Scientist: How does an antibody grip a site made mostly of loops, where acidic side chains and exposed backbone lie among a few greasy patches? That is the problem posed by this DUF5615 domain-containing protein from Bacteria division WOR-3.

The target: MKINIGYLEGTDPLILSRCAALGINTIPLSNGWDNHGKYIGLLSKTDNVSLVIAYLHKLIAPPEMETKPGDFLNACKIHRIPVLVICHEKMIAQAKKKLSGVKAKLYWVTPATFFDTVMKILKMK

The starting Fv: VH: DVKLVESGGGLVKLGGSLKLSCAASGFILNHYKMSWVRQTPEKRLELVAVILPLGVGTYYPDTVKGRFTISRDNAQNTLYLQMSSLKSEDTALYYCARTDGPELGAMDYWGQGTTLTVSS VL: DVVMTQTPLSLPVSLGDQASISCRSSQSVLGDDGNNYLHWYLQKPGQSPKLLIYKGSNRFSGVPDRFSGSGSGTDFTLKISRVEAEDLGVYFCSQDKNGRPTFGGGTKLEIK

Structure prediction before any mutation:
């Protein structure tokens, strides 16, 4: 049985290739404004998504859009899907402030720590 | 069968208000990014308002911000544009359009439009 | 805002001719996913716009193969290999990279 990971637009293709090499299926998801895949707010149990990965800047709407970060991650909260937030080390404190209203489970990683964290969350190897 | 039908256009005086409707069928309106786009008498297309899936966000260009409000009624599967403080520049044919995010990223269905004329 | 510039504004042709329409954007419309969020619409006389080409080069359902789109980033072209009467109307390019679409000024394809 393959493990399914959802990913937002802009995810590094190398990350996706490494997942594929380990038999992890990747499913494109949309934040609503990038027109990429299924809108993340419409995720349900039938999608069988174990984890969502996203760069920080894809979780923050453009300033001209009026939206709240917690609103579009609500499906991840409801279905207990953890969200792995990729950002530069220097930005983690600011990112936690910007996403402080999000009730879904967030994991904070850099590109260097990303893959080890994925493996731990999915309980692989 | 995806279908969009706009209504509610008409003749309105400067400074007046009007609410446009867009009845949607063949899809769940709330699951799509929806837009109001107007076509001016000079035939130029201009975005007027955007509402994101599940209503999680909206956008208005500066030309209409504060005067126009996009909304939807999910029970009736209907999109709205509430317009106020109307100006002569608002005279146009108003379309609603659906954007298909998963595959196309484009406005795959448009209604027939409804005309607003703002008179002095 | 991303400004879309189309040329020519008017394109007179004879039936059977090839037609070529240019669209330039003030900013790149290339997404991080490698897709160009540049689309072409045809508005026939008395009708609403209809999607013709999406993401630079993909024909929408039911669009004849005589239509082709090309280009990347900021510079795009729509070609019609053999113009038919049903192709007459106004062609608009549009970008929707960040959820706020903008439109070109249109190109009127008309018979000489």
């Amino acid at each position: 049985m393959k493990i399914n990971i959802g990913y937002l637009e802009g995810t590094d293709p190398l990350i996706l290739s490494r997942c594929a090499a380990l038999g992890i299926n990747t499913i494109p998801l949309s934040n609503g404004w990038d027109n990429h895949g299924k809108y993340i707010g419409l995720l349900s149990k039938t999608d069988n998504v174990s984890l969502v990965i996203a760069y920080l800047h894809k979780l923050i709407a453009p300033p001209e859009m009026e939206t709240k970060p917690g609103d579009f991650l609500n499906a991840c909260k409801i279905h207990r899907i953890p969200v792995l937030v990729i950002c530069h080390e220097k930005m983690i404190a600011q990112a936690k402030k910007k996403l402080s209203g999000v009730k879904a489970k967030l994991y904070w990683v850099t590109p260097a720590t990303f893959f080890d964290t994925v493996m731990k969350i999915l309980k692989m190897k | 069968d995806v279908k969009l039908v706009e209504s509610g256009g008409g003749l309105v005086k400067l400074g007046g208000s009007l609410k446009l409707s867009c009845a949607a069928s063949g899809f769940i309106l709330n699951h799509y990014k929806m837009s109001w786009v107007r076509q001016t008498p000079e035939k130029r297309l201009e975005l007027v308002a955007v509402i994101l899936p599940l209503g999680v966000g909206t956008y208005y260009p500066d030309t209409v911000k504060g005067r126009f409000t996009i909304s939807r009624d999910n029970a009736q599967n209907t999109l709205y544009l509430q317009m106020s403080s109307l100006k002569s520049e608002d005279t146009a044919l108003y379309y609603c359009a659906r954007t298909d995010g998963p595959e196309l990223g484009a406005m795959d269905y448009w209604g027939q439009g409804t005309t607003l004329t703002v008179s002095s | 805002d991303v400004v879309m510039t189309q040329t020519p504004l008017s394109l007179p042709v004879s039936l059977g001719d090839q037609a070529s329409i240019s669209c330039r954007s003030s900013q790149s419309v290339l997404g991080d996913d490698g897709n160009n969020y540049l689309h072409w619409y045809l508005q026939k006389p008395g009708q609403s716009p209809k999607l013709l080409i999406y993401k630079g080069s993909n024909r929408f359902s039911g669009v004849p193969d005589r239509f082709s789109g090309s280009g990347s980033g900021t510079d795009f072209t729509l070609k019609i290999s053999r113009v038919e009467a049903e192709d007459l109307g106004v062609y608009f390019c549009s970008q929707d990279k960040n959820g706020r679409p903008t439109f070109g000024g249109g190109t009127k394809l008309e018979i000489k």

Colleague: Every structure and outcome here is computed, with nothing measured at the bench. Numbering runs sequentially along each chain. Binder residues carry VH or VL; unlabelled residues are the target's.

Scientist: Start with VL D32R/G99Y. VL Asp32 lies against Gly10 and the like-charged Glu9, and VL Gly99 makes a backbone hydrogen bond with Trp33. Does this step weaken or strengthen binding?

Colleague: It is predicted to strengthen it, and becomes the running best. VL Arg32 bonds to Gly10's backbone and reaches Pro13. VL Tyr99 keeps the backbone bond, covers Trp33, Pro62 and Met65, and bonds to Glu64. Less repulsion and more buried surface could both contribute.

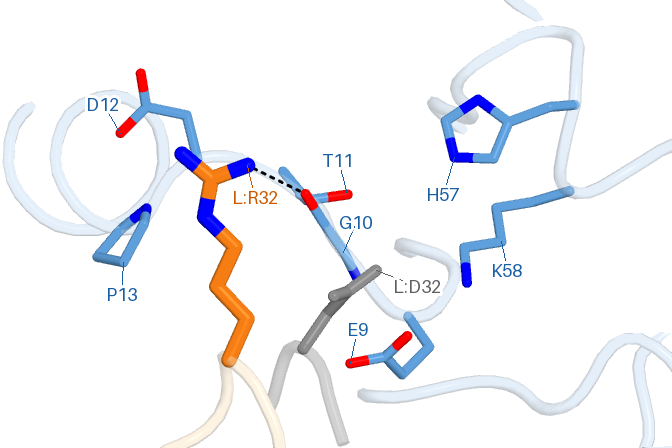
VL D32R near the target's Glu9, Gly10 and Pro13, with the old side chain gray, the new one orange and target residues blue. These views use one predicted model apiece and draw its polar contacts as dashes; only those that persist from model to model count as bonds in the text.

Scientist: VH Gly105 bonds to Asn35 through its backbone, while VL Asn98 grazes Trp33, Asp34 and Asn35. Rank VH G105E/VL N98H against the running best.

Colleague: The running best is predicted to bind more strongly. VL His98 bonds to Asp34, but VH Glu105 only rests against Asn35, and hydrogen bonds to Trp33 and Glu9 disappear elsewhere. Another acid may be unwelcome here.

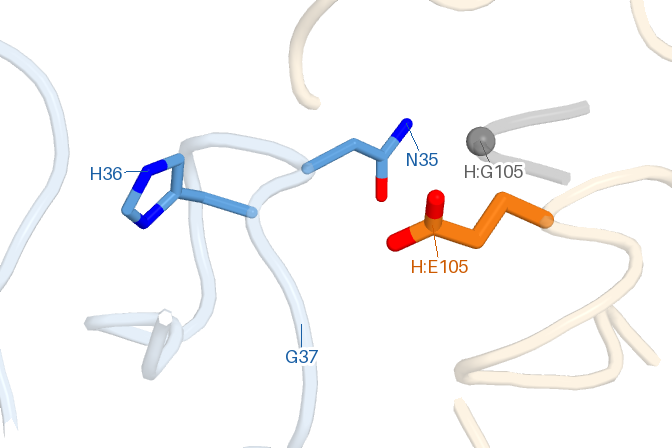
VH G105E beside the target's Asn35, His36 and Gly37.

Scientist: VH Gly57 brushes Glu66 and Thr67, and VH Tyr59 leans on Glu64. Would VH G57R/Y59F tighten or loosen the grip?

Colleague: Loosen it greatly, the prediction says. Neither new residue can be placed reliably, so contacts offer no explanation.

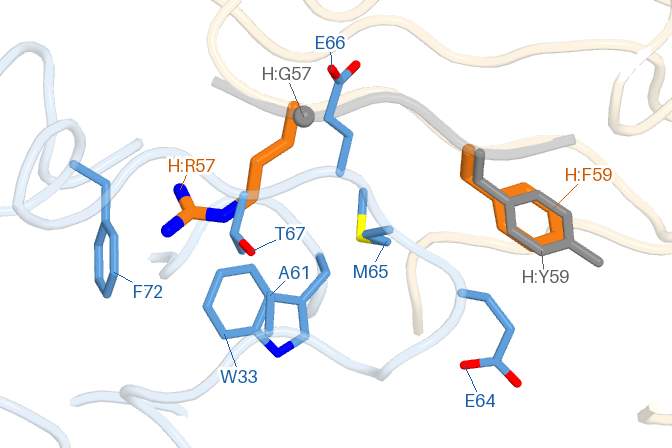
VH G57R/Y59F near the target's Glu64, Met65, Glu66 and Thr67.

Scientist: VH Leu52 sits against Gly32, Trp33 and Met65, and VH Pro53 against Tyr39. How does VH L52F/P53I change affinity?

Colleague: Predicted affinity drops sharply. The packing survives and VH Ile53 adds Leu42, yet VH Lys33 loses its bonds to Trp33 and Asn35. Extra bulk, or losing proline's rigidity, may disturb that neighbor.

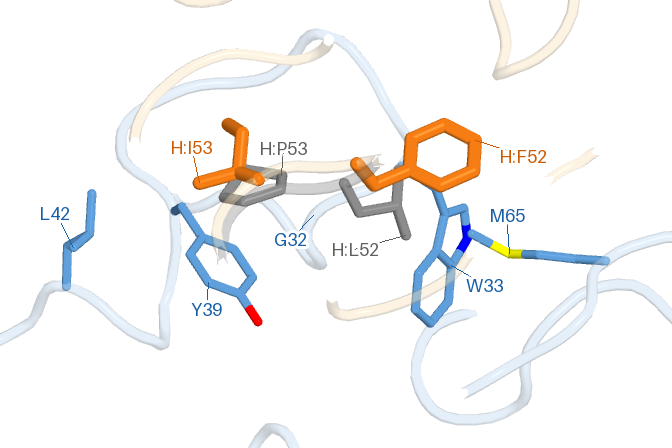
VH L52F/P53I with the target's Gly32, Trp33, Tyr39, Leu42 and Met65.

Scientist: VH Leu54 covers Tyr39, Gly41 and Leu42; VH Thr99 hardly meets Asn35. If built, would VH L54G/T99D beat the running best?

Colleague: It is expected to fall far short. Neither replacement holds a steady contact. Uncovering the hydrophobic patch is a plausible cost, though the added acid may share the blame.

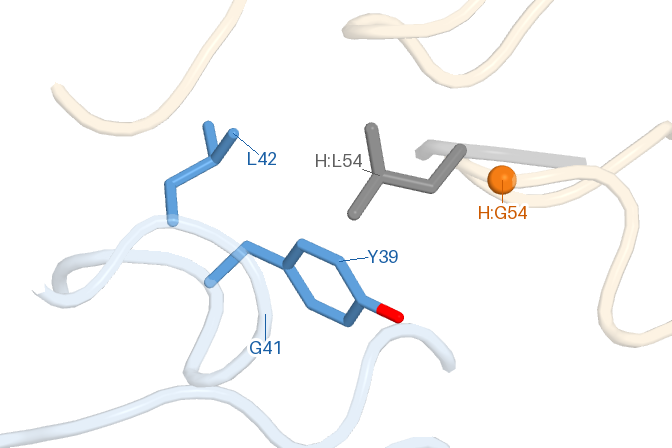
VH L54G opposite the target's Tyr39, Gly41 and Leu42.

Scientist: Take VL R32A/Y99F. VL Arg32 touches Glu9, Gly10 and Pro13, and VL Tyr99 bonds to Glu64 while covering Trp33, Pro62 and Met65. Is binding improved?

Colleague: Predicted binding is on a par, so the running best stays. VL Ala32 keeps the backbone bond to Glu9, and VL Phe99 keeps the ring's packing. The positive charge and hydroxyl look dispensable, suggesting the earlier gain comes from shedding an acid, adding a ring, or both.

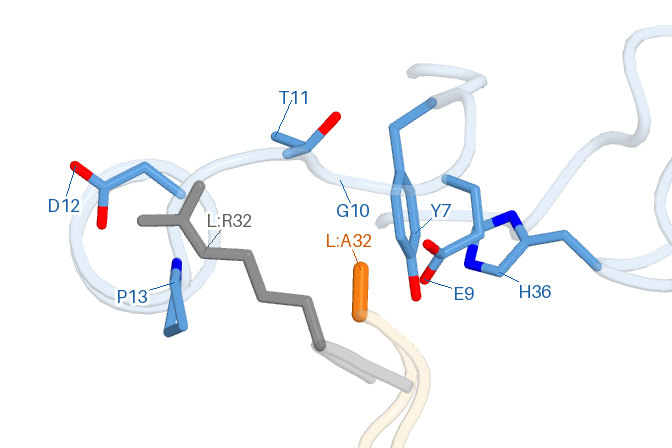
VL R32A near the target's Glu9, Gly10 and Pro13.

Scientist: VH Pro102 rests on Gly37, and VL Asp96 bonds to Asn35 through backbone and side chain. Does VH P102Q/VL D96N weaken or strengthen binding?

Colleague: It strengthens predicted binding, and both swaps carry forward. VH Gln102 meets Lys38, while VL Asn96 retains the backbone bond. VH Gly101 now pairs with Gly37's backbone, and VH Lys33 trades its Trp33 bond for Gly32 and Asp34. A freer loop or one less negative charge could explain it.

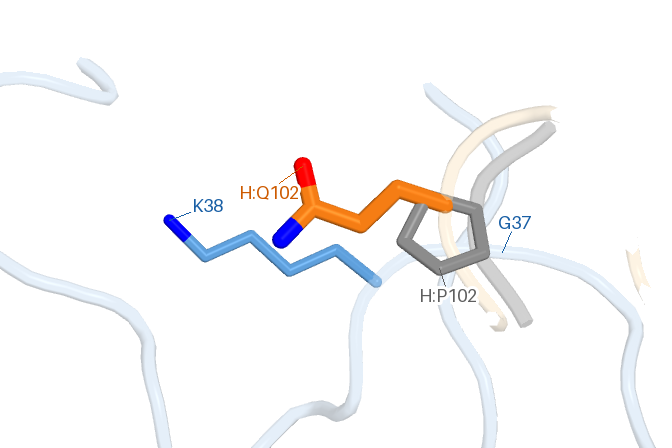
VH P102Q beside the target's Gly37 and Lys38.

Scientist: VH Lys33 bonds to Gly32, Asp34 and Asn35, and VH Thr58 pairs with Glu66's backbone. Which binds more strongly, VH K33R/T58I or the running best?

Colleague: They look equivalent in the prediction, so neither swap is kept. Those bonds all persist, presumably because arginine is also a long, positive donor and isoleucine offers the same backbone.

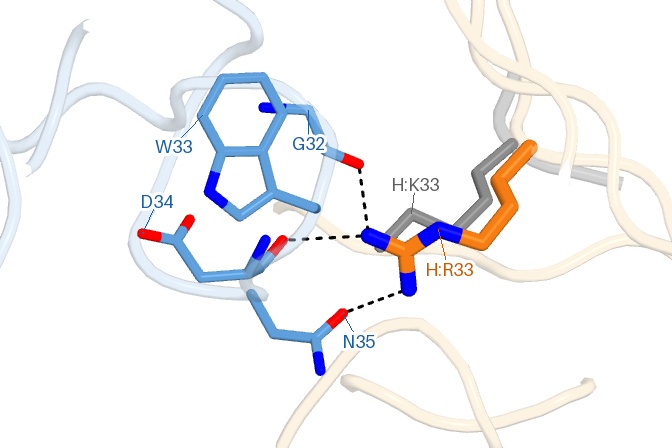
VH K33R with the target's Gly32, Trp33, Asp34 and Asn35.

Scientist: VH Pro53 touches Tyr39; VH Val56 touches Asp71 and pairs with Lys68's backbone. Would VH P53I/V56N tighten or loosen the grip?

Colleague: The modelled grip is much looser. VH Ile53 adds Leu42 and VH Asn56 bonds to Tyr39, while VH Lys33 lets go of Gly32. Two large drops now share VH P53I, hinting that proline holds this loop in shape.

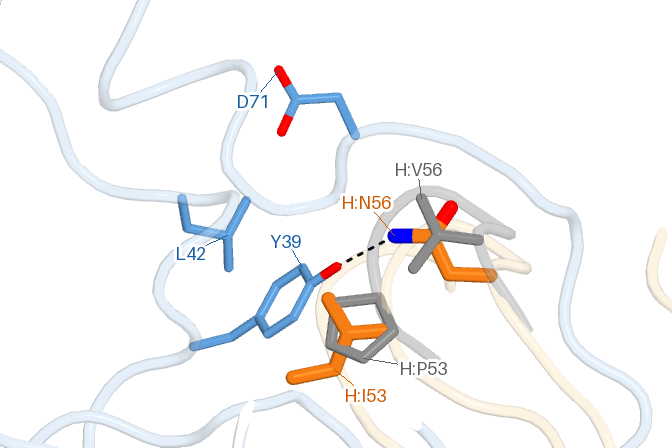
VH P53I/V56N near the target's Tyr39, Leu42 and Asp71.

Scientist: VH Glu103 has no lasting contact, and VL Asp33 lies against His36. How does VH E103L/VL D33G change affinity?

Colleague: It raises predicted affinity, giving a new running best. Neither new residue steadily touches the target, but VH Leu104 settles on His36, VH Lys33 regains Trp33, and VL Asn96 adds a bond to Asn35. Removing two acids may ease the approach to an acidic surface.

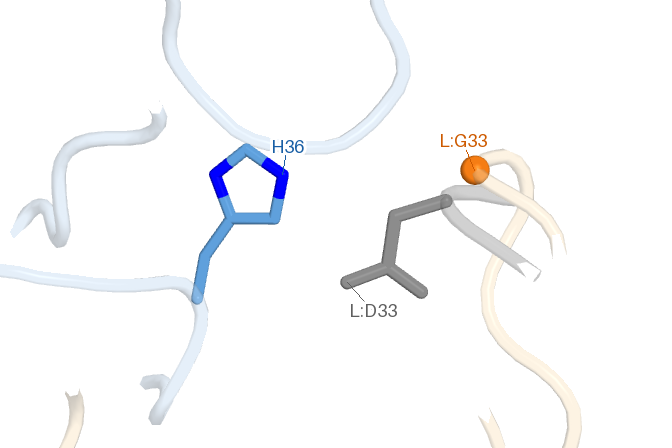
VL D33G near the target's His36.

Scientist: VH Lys33 now bonds to Trp33, Asp34 and Asn35, and VL Asn96 also holds Asn35. Would VH K33I/VL N96L beat the running best?

Colleague: It would be expected to trail far behind. VH Ile33 only skims Gly32 and Asn35, and VL Leu96 keeps just the backbone bond. Hydrocarbon side chains cannot hydrogen-bond, which probably leaves this polar loop short of partners.

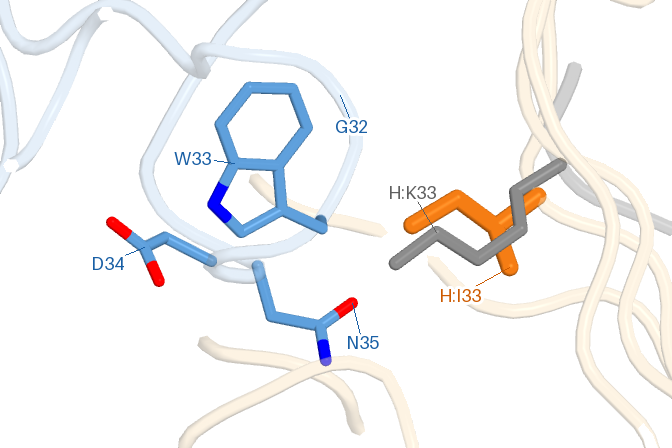
VH K33I facing the target's Gly32, Trp33, Asp34 and Asn35.

Scientist: VH Leu54 covers Tyr39 and Leu42, and VL Asn98 makes a backbone bond to Asn35. Does VH L54V/VL N98Y improve on the running best?

Colleague: No, predicted binding declines. VH Val54 keeps only Leu42, and VL Tyr98 has no stable contact. Valine may be too short to span the patch, though either swap could be responsible.

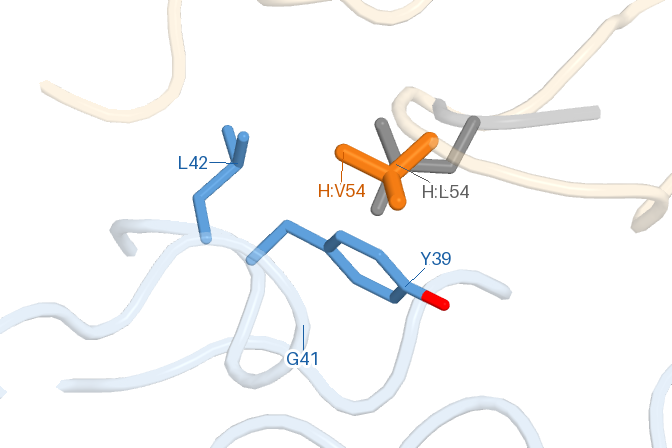
VH L54V with the target's Tyr39, Gly41 and Leu42.

Scientist: VH Tyr59 lies along Glu64 and Met65, and VH Gln102 now on Gly37. Does VH Y59R/Q102R weaken or strengthen binding?

Colleague: It is predicted to weaken it. VH Arg59 keeps the same neighbors without forming a salt bridge, and VH Arg102 merely grazes Gly37 and Lys38. Positive charge alone seems insufficient, and Lys38 may repel it.

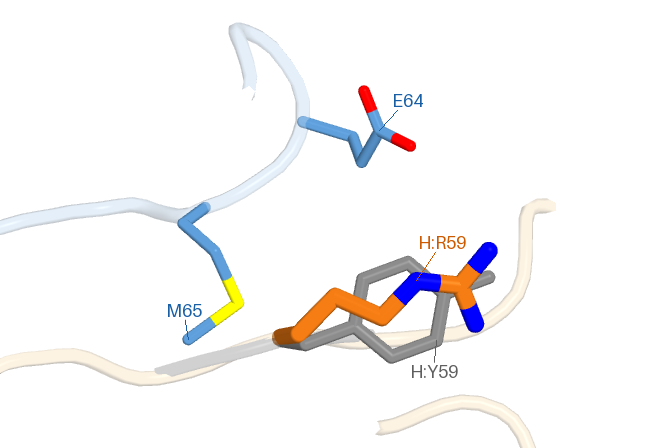
VH Y59R beside the target's Glu64 and Met65.

Scientist: VL Gly31 scarcely reaches Glu9, and VL Asn98 has its backbone bond to Asn35. How does VL G31V/N98R rank?

Colleague: Level with the running best in the prediction, and it is not kept. VL Val31 meets Glu9 and VL Arg98 forms a salt bridge with Asp34. VH contacts with Asp34, His36 and Met65 are lost, perhaps cancelling the gains.

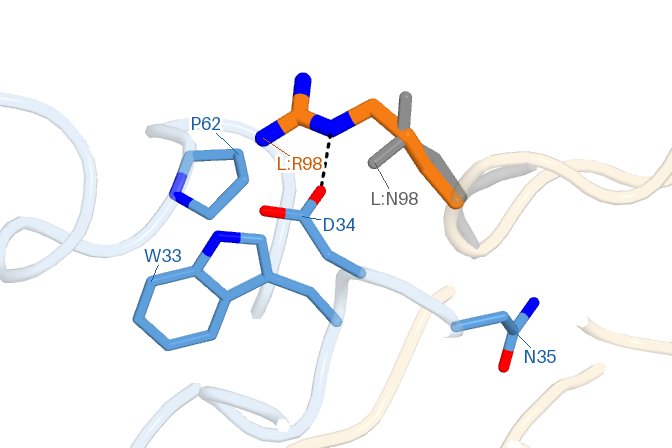
VL N98R near the target's Trp33, Asp34, Asn35 and Pro62.

Scientist: VH Gly105 just brushes Asn35, while VL Tyr99 touches Trp33, Pro62, Glu64 and Met65. Would VH G105M/VL Y99Q tighten or loosen the grip?

Colleague: The computed grip loosens drastically, with no trustworthy placement for either residue. Losing the ring is a reasonable suspect, since phenylalanine is tolerated there, but the methionine may matter too.

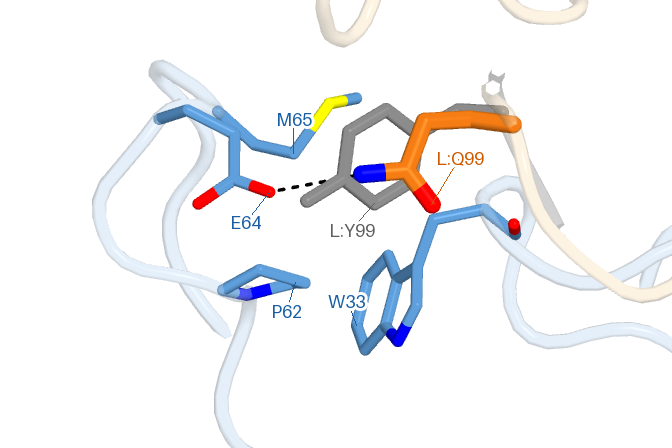
VL Y99Q with the target's Trp33, Pro62, Glu64 and Met65.

Scientist: VH Val56 pairs with Lys68's backbone, and VH Gly105 still brushes Asn35. How does VH V56N/G105H change affinity?

Colleague: Predicted affinity is about unchanged, so the running best stands. VH Asn56 bonds to Tyr39, Thr67 and Asp71, and VH His105 to Gly37, while VH Lys33 loses two backbone partners. Evidently VH position 105 can take a larger residue. Tolerance of VH V56N also points further toward VH P53I in the earlier drop.

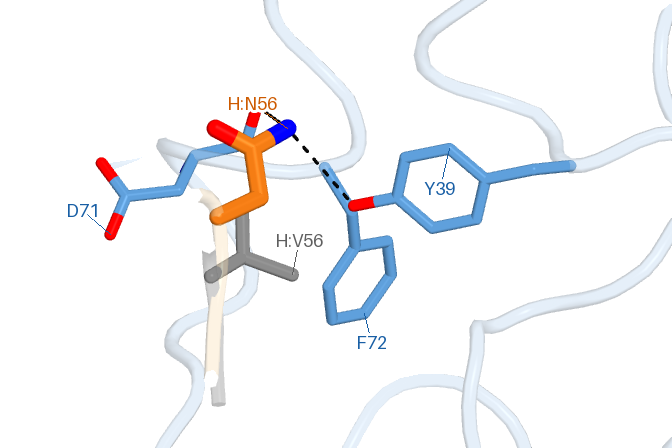
VH V56N near the target's Tyr39, Asp71 and Phe72.

Scientist: Which design is best overall?

Colleague: The one carrying VH P102Q/E103L and VL D32R/D33G/D96N/G99Y. It is predicted to bind far better than the start, with a confidently modelled interface.

Its sequence: VH: DVKLVESGGGLVKLGGSLKLSCAASGFILNHYKMSWVRQTPEKRLELVAVILPLGVGTYYPDTVKGRFTISRDNAQNTLYLQMSSLKSEDTALYYCARTDGQLLGAMDYWGQGTTLTVSS VL: DVVMTQTPLSLPVSLGDQASISCRSSQSVLGRGGNNYLHWYLQKPGQSPKLLIYKGSNRFSGVPDRFSGSGSGTDFTLKISRVEAEDLGVYFCSQNKNYRPTFGGGTKLEIK

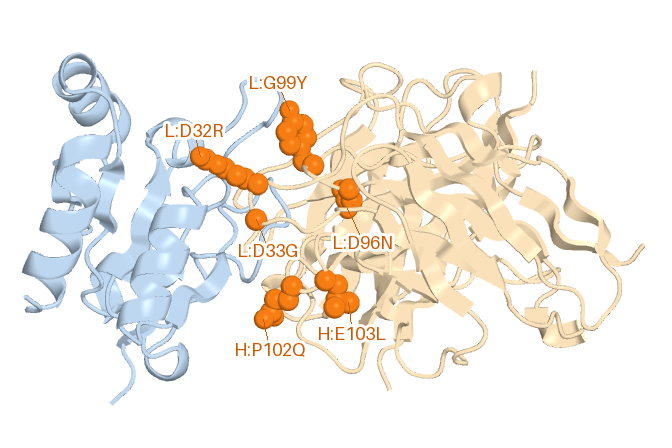
The whole final complex, with the target pale blue, the binder pale orange and side chains that differ from the start as orange spheres.

Scientist: So what does this target want from a binder?

Colleague: The predictions favor polar partners for the loop from Gly32 to Asn35: lysine or arginine at VH 33 and asparagine at VL 96. They favor an aromatic ring at VL 99, over Trp33, Pro62 and Met65. Around that loop and the Tyr39 and Leu42 patch, they favor keeping VH Leu52, Pro53 and Leu54, with VH Tyr59 along Glu64 and Met65. VH 58 and VL 32 can hold on through backbone and tolerate different side chains.

Since the swaps come in pairs, these individual preferences remain inferences. Every predicted gain removes at least one acid, so avoid negative charge near this site. Also avoid stripping the polar loop of its partners, trimming the hydrophobic cover, or trusting a new contact that comes at the expense of existing ones.